# Reading mutations at the surface of a DUF4019 protein

The target, a DUF4019 domain-containing protein from *Pseudoalteromonas*, poses a problem of mixed chemistry. Its helices, strands and loops place aromatic and aliphatic side chains beside lysines, glutamines and asparagines. A binder must cover the greasy parts without cutting polar groups off from water and leaving them unpaired.

Nothing here was measured: all structures and effects are predictions.

Target sequence: MRNLIAILCLITATLSWAQAPKVIDVSKEIEPTTSWLEEVDSGKYAASWQQAGAFFQENVPQTLWVSKLEQVRRPLGAVKSREGVSRQVLTSIPQLPDGDYVILEFQTDFENKAQSIETVMLKKSAEQWSVIGYFIQ

Starting minibinder, 79 residues: KRYRFYIVLEDGSKIPFEFSKDGKYVEANYYDEKTGLYMTFFLPVPPVKTKEQVEKIAEFVKEMIKGMGAVSVEVEEVN

Folding the sequences together gives this model.
């Protein structure tokens, strides 16, 4: 007598379990980064400062940040596409305390500048990632 | 003593970086002739007092913008 039905049930159960979402690790810093970039893309520069990490806020006045983002983002126009292209994990940055840092690079096409690179630095504090640096090149 | 640094690119051009008066950030402004846009870099930094500390920051910035063709750093004392 054959037990083909029992074998099929076991195979499907193991396949479902083996494909659980936590096997596909998504770094915890990516969602905070994309959420923060959406604030910048929307011109909510004061909000982007309020969401930044303590090191950034302690060193960069909010009014200066808003002014610099207006100067940088206005001539670029709207974002047409953005694609993550690099991720670096660091525990040491010169002159900063040792800790958990991530540097993300995106290839971004703006209306008025193609193939820009956006760089976002994040620091983890109290189990939360927050932005402490941003550049466009 | 105050410092500035330059990031030297593969084509020989140099991007000057200046520290703010309070030393809390460094910035660069340069004109990108290819796009006709004024480009700005802006980075908060820890306090620095020595040329060696500036050199370490400059090397870090070079690594961050190596995609622009950054190949070396130069550090200069200013008045």
């Amino acid at each position: 007598m054959r037990n083909l039905i029992a074998i099929l049930c076991l195979i499907t159960a193991t396949l479902s379990w083996a494909q659980a979402p936590k096997v596909i690790d998504v770094s915890k810093e990516i969602e905070p980064t994309t959420s923060w970039l959406e604030e910048v893309d929307s011109g909510k520069y004061a909000a982007s400062w309020q969401q930044a990490g303590a090191f950034f806020q302690e060193n960069v006045p909010q009014t200066l940040w808003v002014s610099k983002l207006e100067q940088v983002r206005r001539p670029l126009g709207a974002v047409k596409s953005r694609e993550g292209v690099s991720r670096q994990v660091l525990t040491s940055i010169p002159q900063l305390p040792d800790g958990d840092y991530v540097i993300l690079e995106f290839q971004t096409d703006f209306e008025n500048k193609a193939q820009s690179i956006e760089t976002v630095m994040l620091k983890k504090s109290a189990e939360q990632w927050s932005v402490i640096g941003y550049f466009i090149q | 003593k105050r410092y500035r640094f330059y990031i030297v690119l593969e084509d020989g051009s140099k991007i000057p970086f200046e520290f703010s008066k309070d030393g809390k950030y460094v910035e660069a402004n340069y004109y990108d002739e290819k796009t006709g846009l004024y480009m700005t870099f802006f980075l908060p930094v820890p306090p620095v007092k020595t040329k060696e500390q500036v050199e370490k920051i400059a090397e870090f910035v070079k690594e961050m913008i190596k995609g622009m063709g950054a190949v070396s750093v130069e550090v200069e004392e200013v008045n």

At the start, the binder's fourth strand lies across the site, with F42 against target V60, L64, W65 and K68. The binder's helix sets F60 against target I93, P94, I103 and M121. Mutations are always in the binder. Each design is built on, and compared with, the best one so far, called the reference.

## F42Y + L43M + Q53R

The binder bearing F42Y + L43M + Q53R is predicted to engage the target far less tightly than the reference does. Previously, binder L43 only grazed target M121, and Q53 lay against target Q95. Tyrosine at 42 may bring an unpaired hydroxyl into largely nonpolar surroundings, but the complex cannot be placed reliably and no single mutation can be blamed.

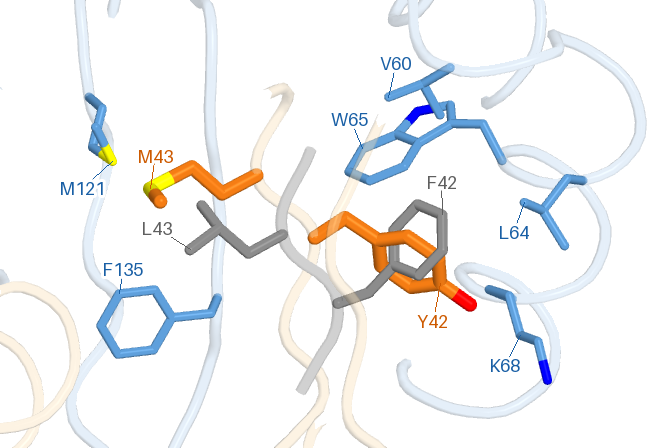
F42Y and L43M near target V60, L64, W65, K68, M121 and F135, with old side chains gray, new ones orange and target residues blue. Only one of the repeated predictions is pictured each time, with dashes for its possible hydrogen bonds; the description keeps to bonds found in a majority of the models.

## E27R

The E27R mutation is predicted to spare affinity for the target. Binder E27 formed a salt bridge with target K68, whereas arginine finds no lasting partner. Elsewhere, binder P44 picks up target I132. The bridge seems dispensable, perhaps because water competes well for exposed charges. A tie leaves the reference unchanged.

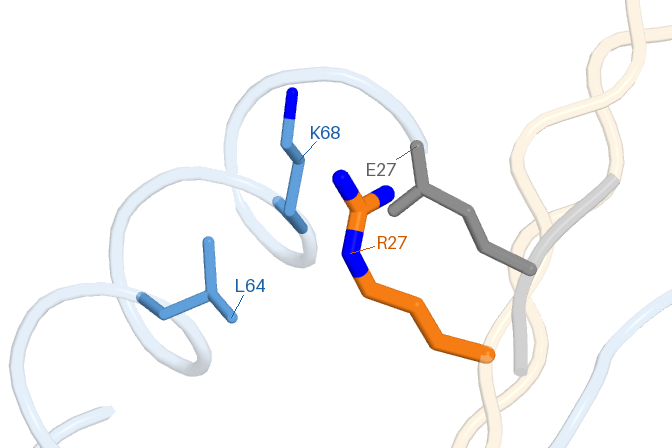
E27R beside target L64 and K68.

## F42K + Q53A

Under F42K + Q53A, the modelled interface becomes much weaker. No trustworthy pose emerges. Lysine replaces a ring with a positive charge near target V60, L64 and W65, and next to the like-charged K68. That is a plausible cause, although shortening binder Q53, which touched target Q95, may contribute.

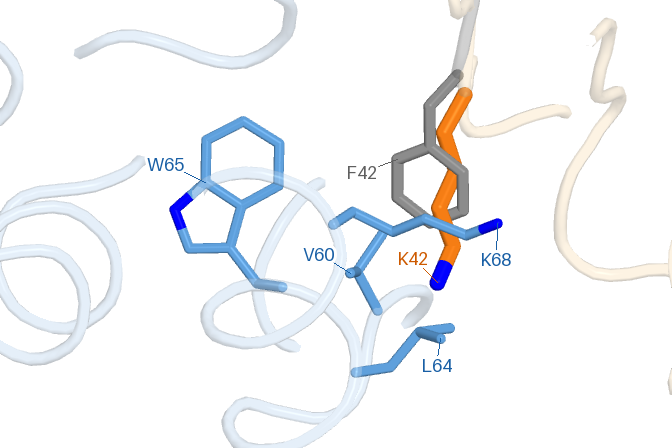
F42K laid onto the earlier pose, among target V60, L64, W65 and K68.

## F42W

Versus the reference, F42W is predicted to bind worse. This mutation stands alone, so position 42 itself is sensitive. Tryptophan is aromatic, yet the binder no longer settles into a dependable pose. The space around target L64 and W65 may suit the size and nonpolar character of phenylalanine better than a larger ring system with an NH group.

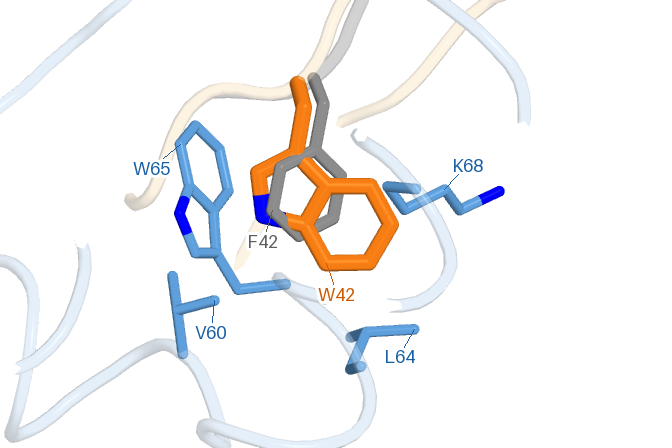
F42W laid onto the earlier pose, among target V60, L64, W65 and K68.

## K24E + D32G + M39E

For K24E + D32G + M39E, the model expects binding to hold. Binder residue 24 still touches target N59, and glycine at 32 gives up a faint contact with target K113. Binder E39 stays against target Q137 and turns methionine's packing on K113 into a salt bridge. A new ion pair need not bring a net gain, since both charges must shed some water to form it.

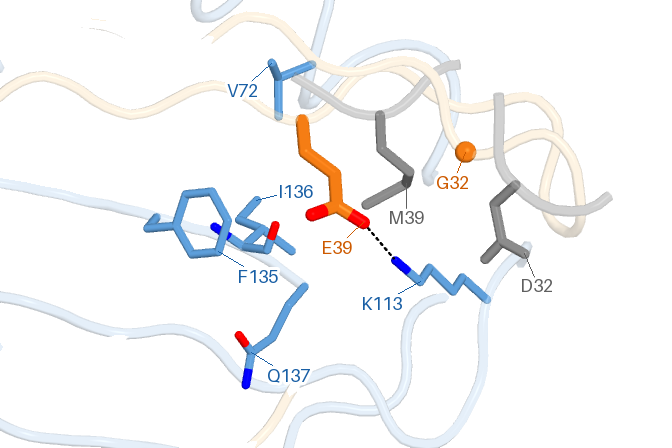
M39E and D32G near target V72, K113, F135, I136 and Q137.

## K24N

In terms of predicted binding, K24N is neither a gain nor a loss. Asparagine rests against target N59, as lysine and glutamate did. This binder loop position appears indifferent to charge.

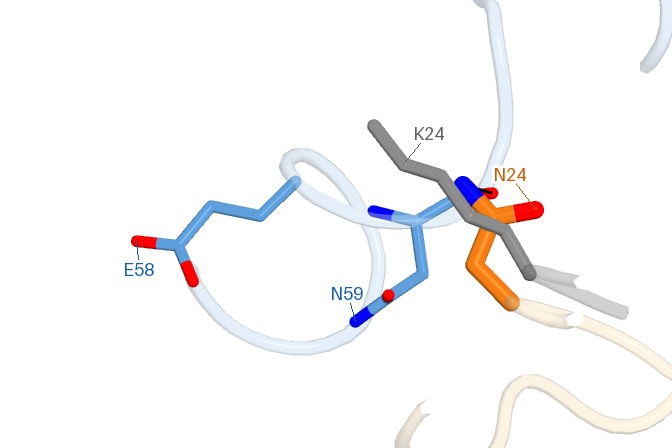
K24N beside target E58 and N59.

## Y25M + K56Y + M68T

The binder bearing Y25M + K56Y + M68T is expected to engage the target less tightly than the reference does. The original side chains touched target L64, P94 and Q95's distant counterpart Q137, respectively, so widely separated parts of the interface change together. With no reliable new pose, the contacts cannot say which change matters.

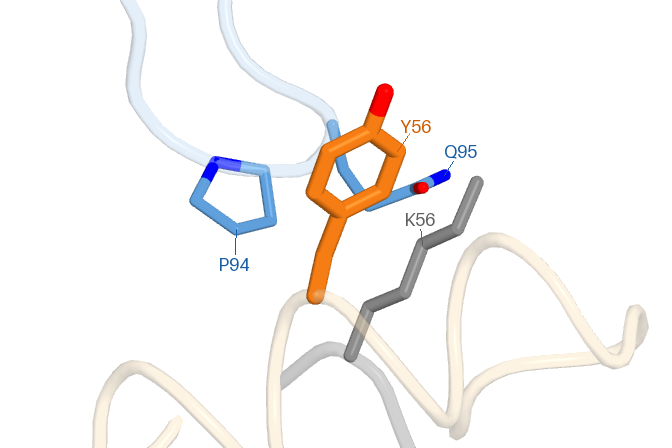
K56Y laid onto the earlier pose, next to target P94 and Q95.

## T40L

The T40L mutation boosts predicted affinity for the target. Like threonine, leucine packs against target V72, but its backbone now also hydrogen-bonds to the backbone of target I136. Binder P44 gains contact with target I132. The longer, nonpolar side chain may seat the fourth strand better against the edge of the target's sheet. T40L is carried into the new reference.

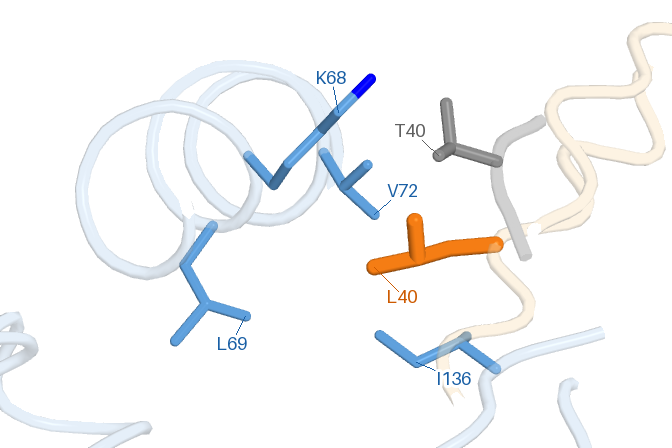
T40L among target K68, L69, V72 and I136.

## F41Y

Under F41Y, the computed interface becomes neither stronger nor weaker. Either ring lies against target F135, and binder T35 regains a contact with target K113. The added hydroxyl apparently finds room without doing useful work.

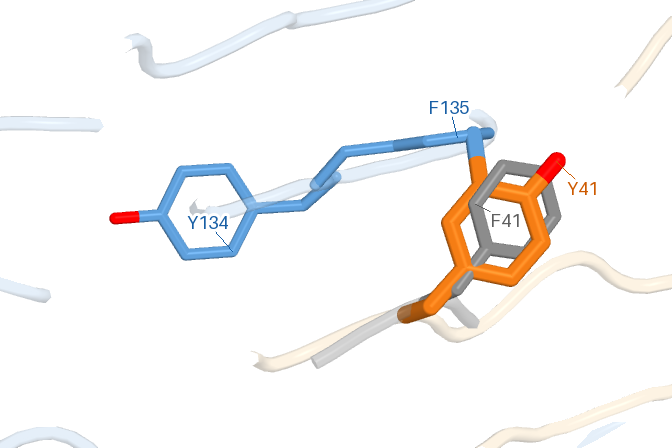
F41Y beside target Y134 and F135.

## F42K + V45S

Versus the reference, F42K + V45S is predicted to bind far worse. Binder V45 had only brushed target F55 and N59, while F42 was closely packed. Again no credible pose is found. Lysine at 42 has now fared badly with different companions, which points toward the lost ring and added charge without clearing serine.

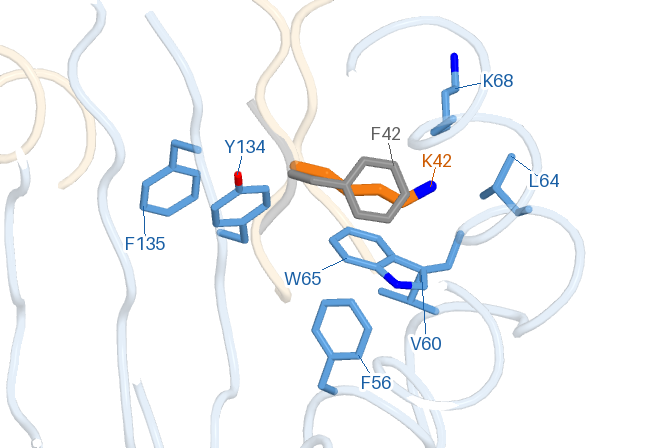
F42K laid onto the earlier pose, among target F56, V60, L64, W65, K68, Y134 and F135.

## M39H + P44A

For M39H + P44A, the model expects binding to rise sharply. Histidine keeps methionine's contact with target Q137. Binder P44 had packed against target F55, F56, N59 and I132. Alanine retains the packing on F55 and forms a backbone-to-backbone hydrogen bond with I132. Binder L43 trades target M121 and F135 for I132, and V45 reaches target L96.

Proline has no backbone NH and suits strand pairing poorly, so removing it is an attractive explanation, though P44A is not tested alone. Both mutations join the reference.

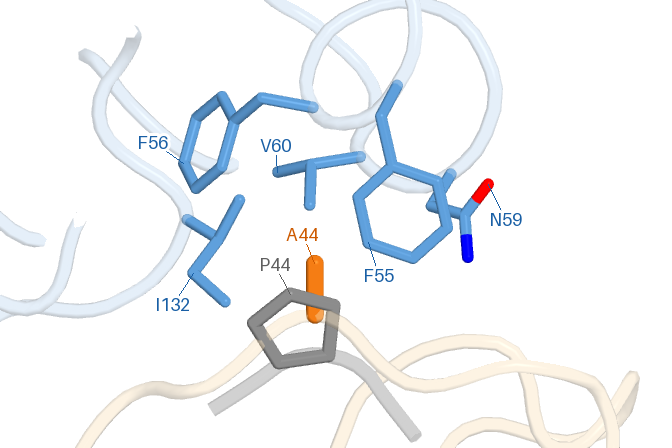
P44A near target F55, F56, N59, V60 and I132.

## V45A + I65F

In terms of predicted binding, V45A + I65F is a step backward. Binder V45 packed against target L96 and hydrogen-bonded through the backbone to N59, whereas alanine merely skims this region. On the binder's helix, F65 keeps target F135 but loses Q137, while K56 and I57 lose target Q95. Either mutation could be loosening the fit.

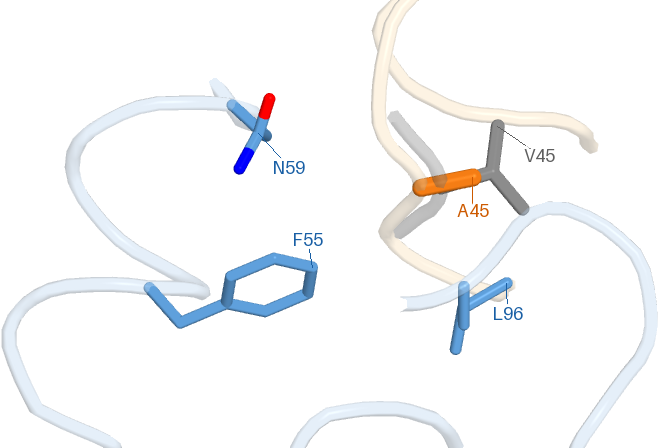
V45A near target F55, N59 and L96.

## F41A + P46F + V71K

The binder bearing F41A + P46F + V71K is predicted to engage the target more tightly than the reference does. Binder residue 46 leaves target Q95 and L96 and sets its new ring against the nonpolar I93 and M121. Residue 71 makes no lasting target contact before or after.

Notice that binder A41 takes over L40's former role, touching target V72 and pairing with the I136 backbone. The strand has apparently slipped by one residue, which swaps the faces its side chains occupy. Binder L40 and F42 now meet target F135, L43 enters the patch around W65, and V45 pairs with I132. Credit cannot be divided among the mutations, and all three are carried forward.

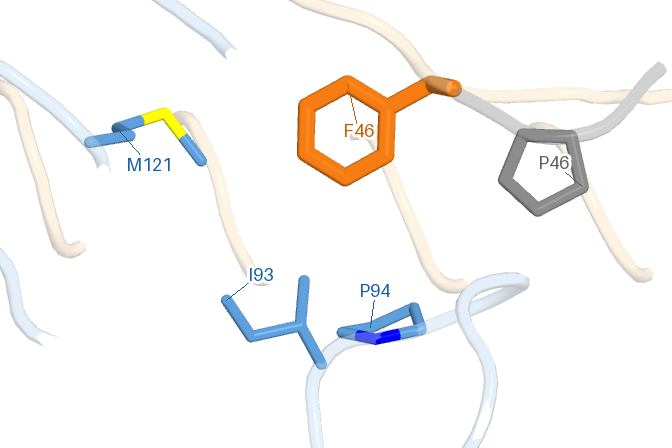
P46F near target I93, P94 and M121, with the old binder laid onto the new pose.

## L40I + F60L

The L40I + F60L pair severely compromises predicted affinity. Binder I40 leaves target F135 for K68, V72, Y134 and I136, and pairs with the I136 backbone, suggesting that the strand slips back. On the helix, L60 touches target I93 and M121 but loses the hold that phenylalanine had on L90, P94 and I103. Both the shift and the poorer coverage could be costly.

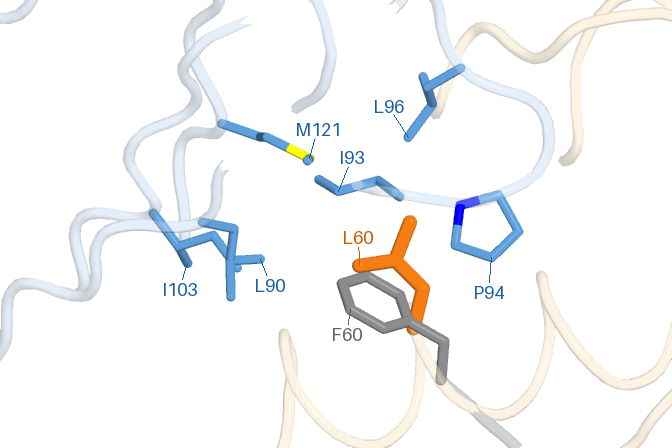
F60L among target L90, I93, P94, L96, I103 and M121.

## V45A

Under V45A, the modelled interface becomes much weaker. Alanine preserves the backbone bond to target I132 and still touches F55 and N59, but no longer reaches F56. Binder L43 also loses target F56, and P47 moves from L96 to F55. Backbone pairing alone seems insufficient: valine's branched side chain probably fills space that a methyl group cannot.

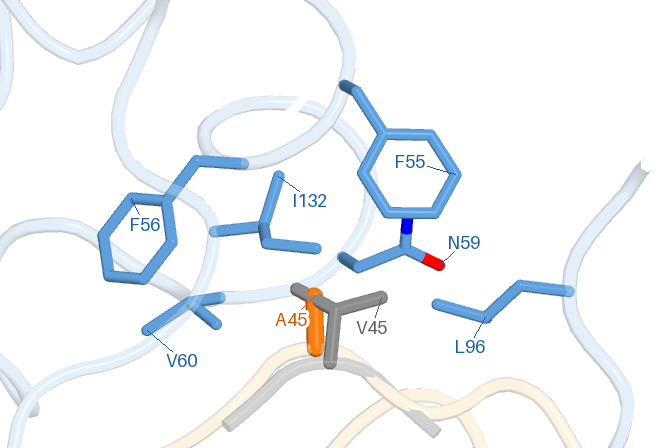
V45A among target F55, F56, N59, V60, L96 and I132.

## N29D + A44Q

Versus the reference, N29D + A44Q is expected to bind worse. Binder D29 converts a hydrogen bond with target K68 into a salt bridge and touches Q71. Binder A44 made only glancing contacts, but glutamine lies against target F55, F56 and V60 and pairs with I132, much as V45 did. This hints at another strand shift, putting a polar amide in a greasy spot. Binder A28 and Y38 also lose backbone hydrogen bonds to target K68 and K113.

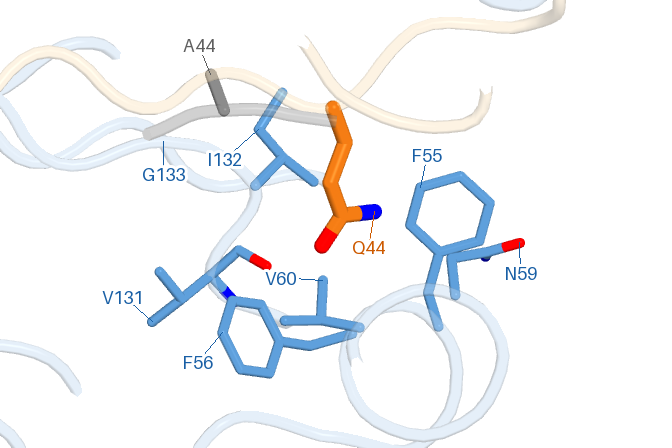
A44Q near target F55, F56, N59, V60, V131, I132 and G133.

## Y38F + F46H + M68L

For Y38F + F46H + M68L, the model expects binding to fall steeply. Binder residue 38 trades target V72 and a backbone bond to K113 for contact with Q71. H46 abandons target I93 and M121 for F55, Q95, L96 and P97, hydrogen-bonding to Q95. Binder L68 stays on target Q137 and adds a backbone bond there. The new hydrogen bonds may not repay the lost nonpolar packing, though no mutation is isolated.

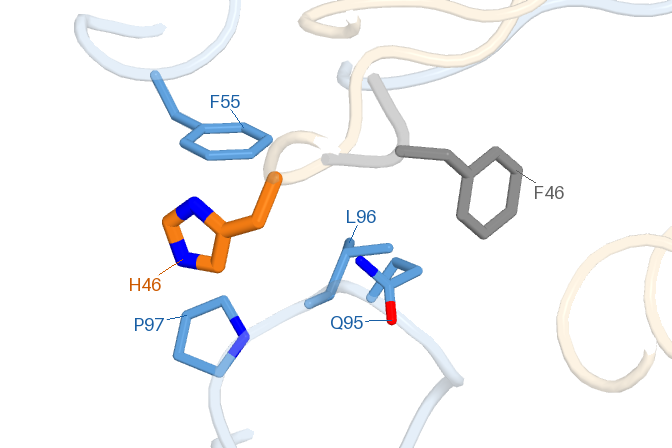
F46H near target F55, Q95, L96 and P97, with the old binder laid onto the new pose.

## Y25H + I57V + M64Q

In terms of predicted binding, Y25H + I57V + M64Q is level with the reference. Binder H25 keeps target V60, loses P61 and L64, and hydrogen-bonds to the N59 backbone. V57 still touches target Q95. Binder Q64 exchanges packing on target I103, M121 and F135 for a hydrogen bond to Q88. Here polar gains may offset packing losses. The reference stands.

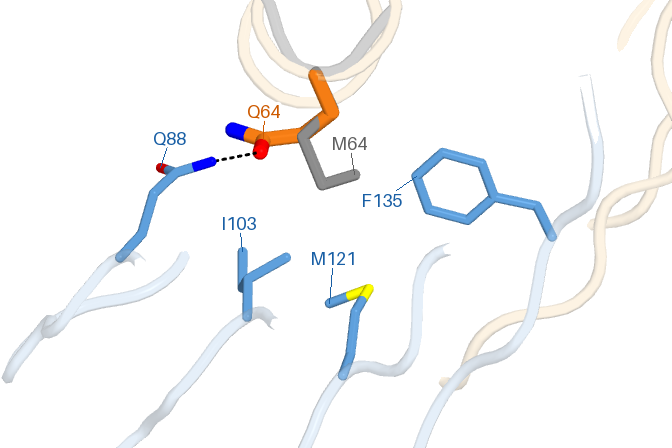
M64Q near target Q88, I103, M121 and F135.

## The resulting binder

The best design carries M39H + T40L + F41A + P44A + P46F + V71K. It is predicted to bind far better than the start, with a confidently modelled interface.

Final sequence: KRYRFYIVLEDGSKIPFEFSKDGKYVEANYYDEKTGLYHLAFLAVFPVKTKEQVEKIAEFVKEMIKGMGAKSVEVEEVN

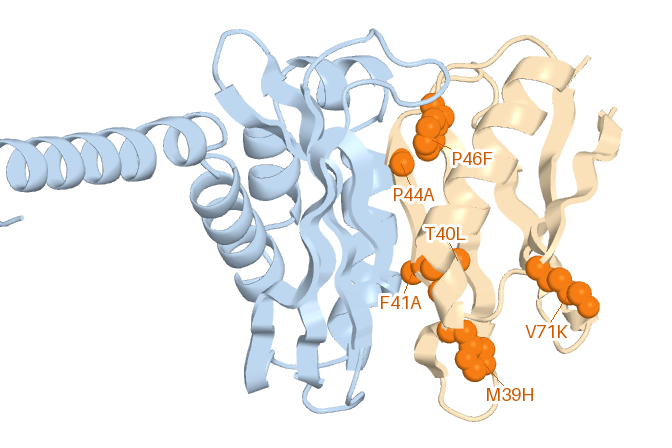
The final complex, with the target pale blue, the binder pale orange and side chains that differ from the start as orange spheres.

## What this target wants

The predictions favor a binder strand that extends the target's sheet, with binder A41, L43 and V45 pairing with the backbones of target I136, Y134 and I132. They favor nonpolar side chains along it: valine at 45 against target F55 and F56, leucine at 43 by W65, and L40 and F42 over F135. Small residues at 41 and 44 accompany this arrangement. Phenylalanines at binder 46 and 60 cover the patch around target I93, although their support comes from combined mutations.

The predictions argue most directly against shrinking binder V45 and, in the starting pose, replacing F42 with tryptophan. Lysine or tyrosine at 42, and proline or glutamine at 44, are also suspect. Binder position 24 tolerates varied polar residues, and added salt bridges to target K68 or K113 bring no evident benefit. Because the strand can slip, check where each side chain lands after every mutation.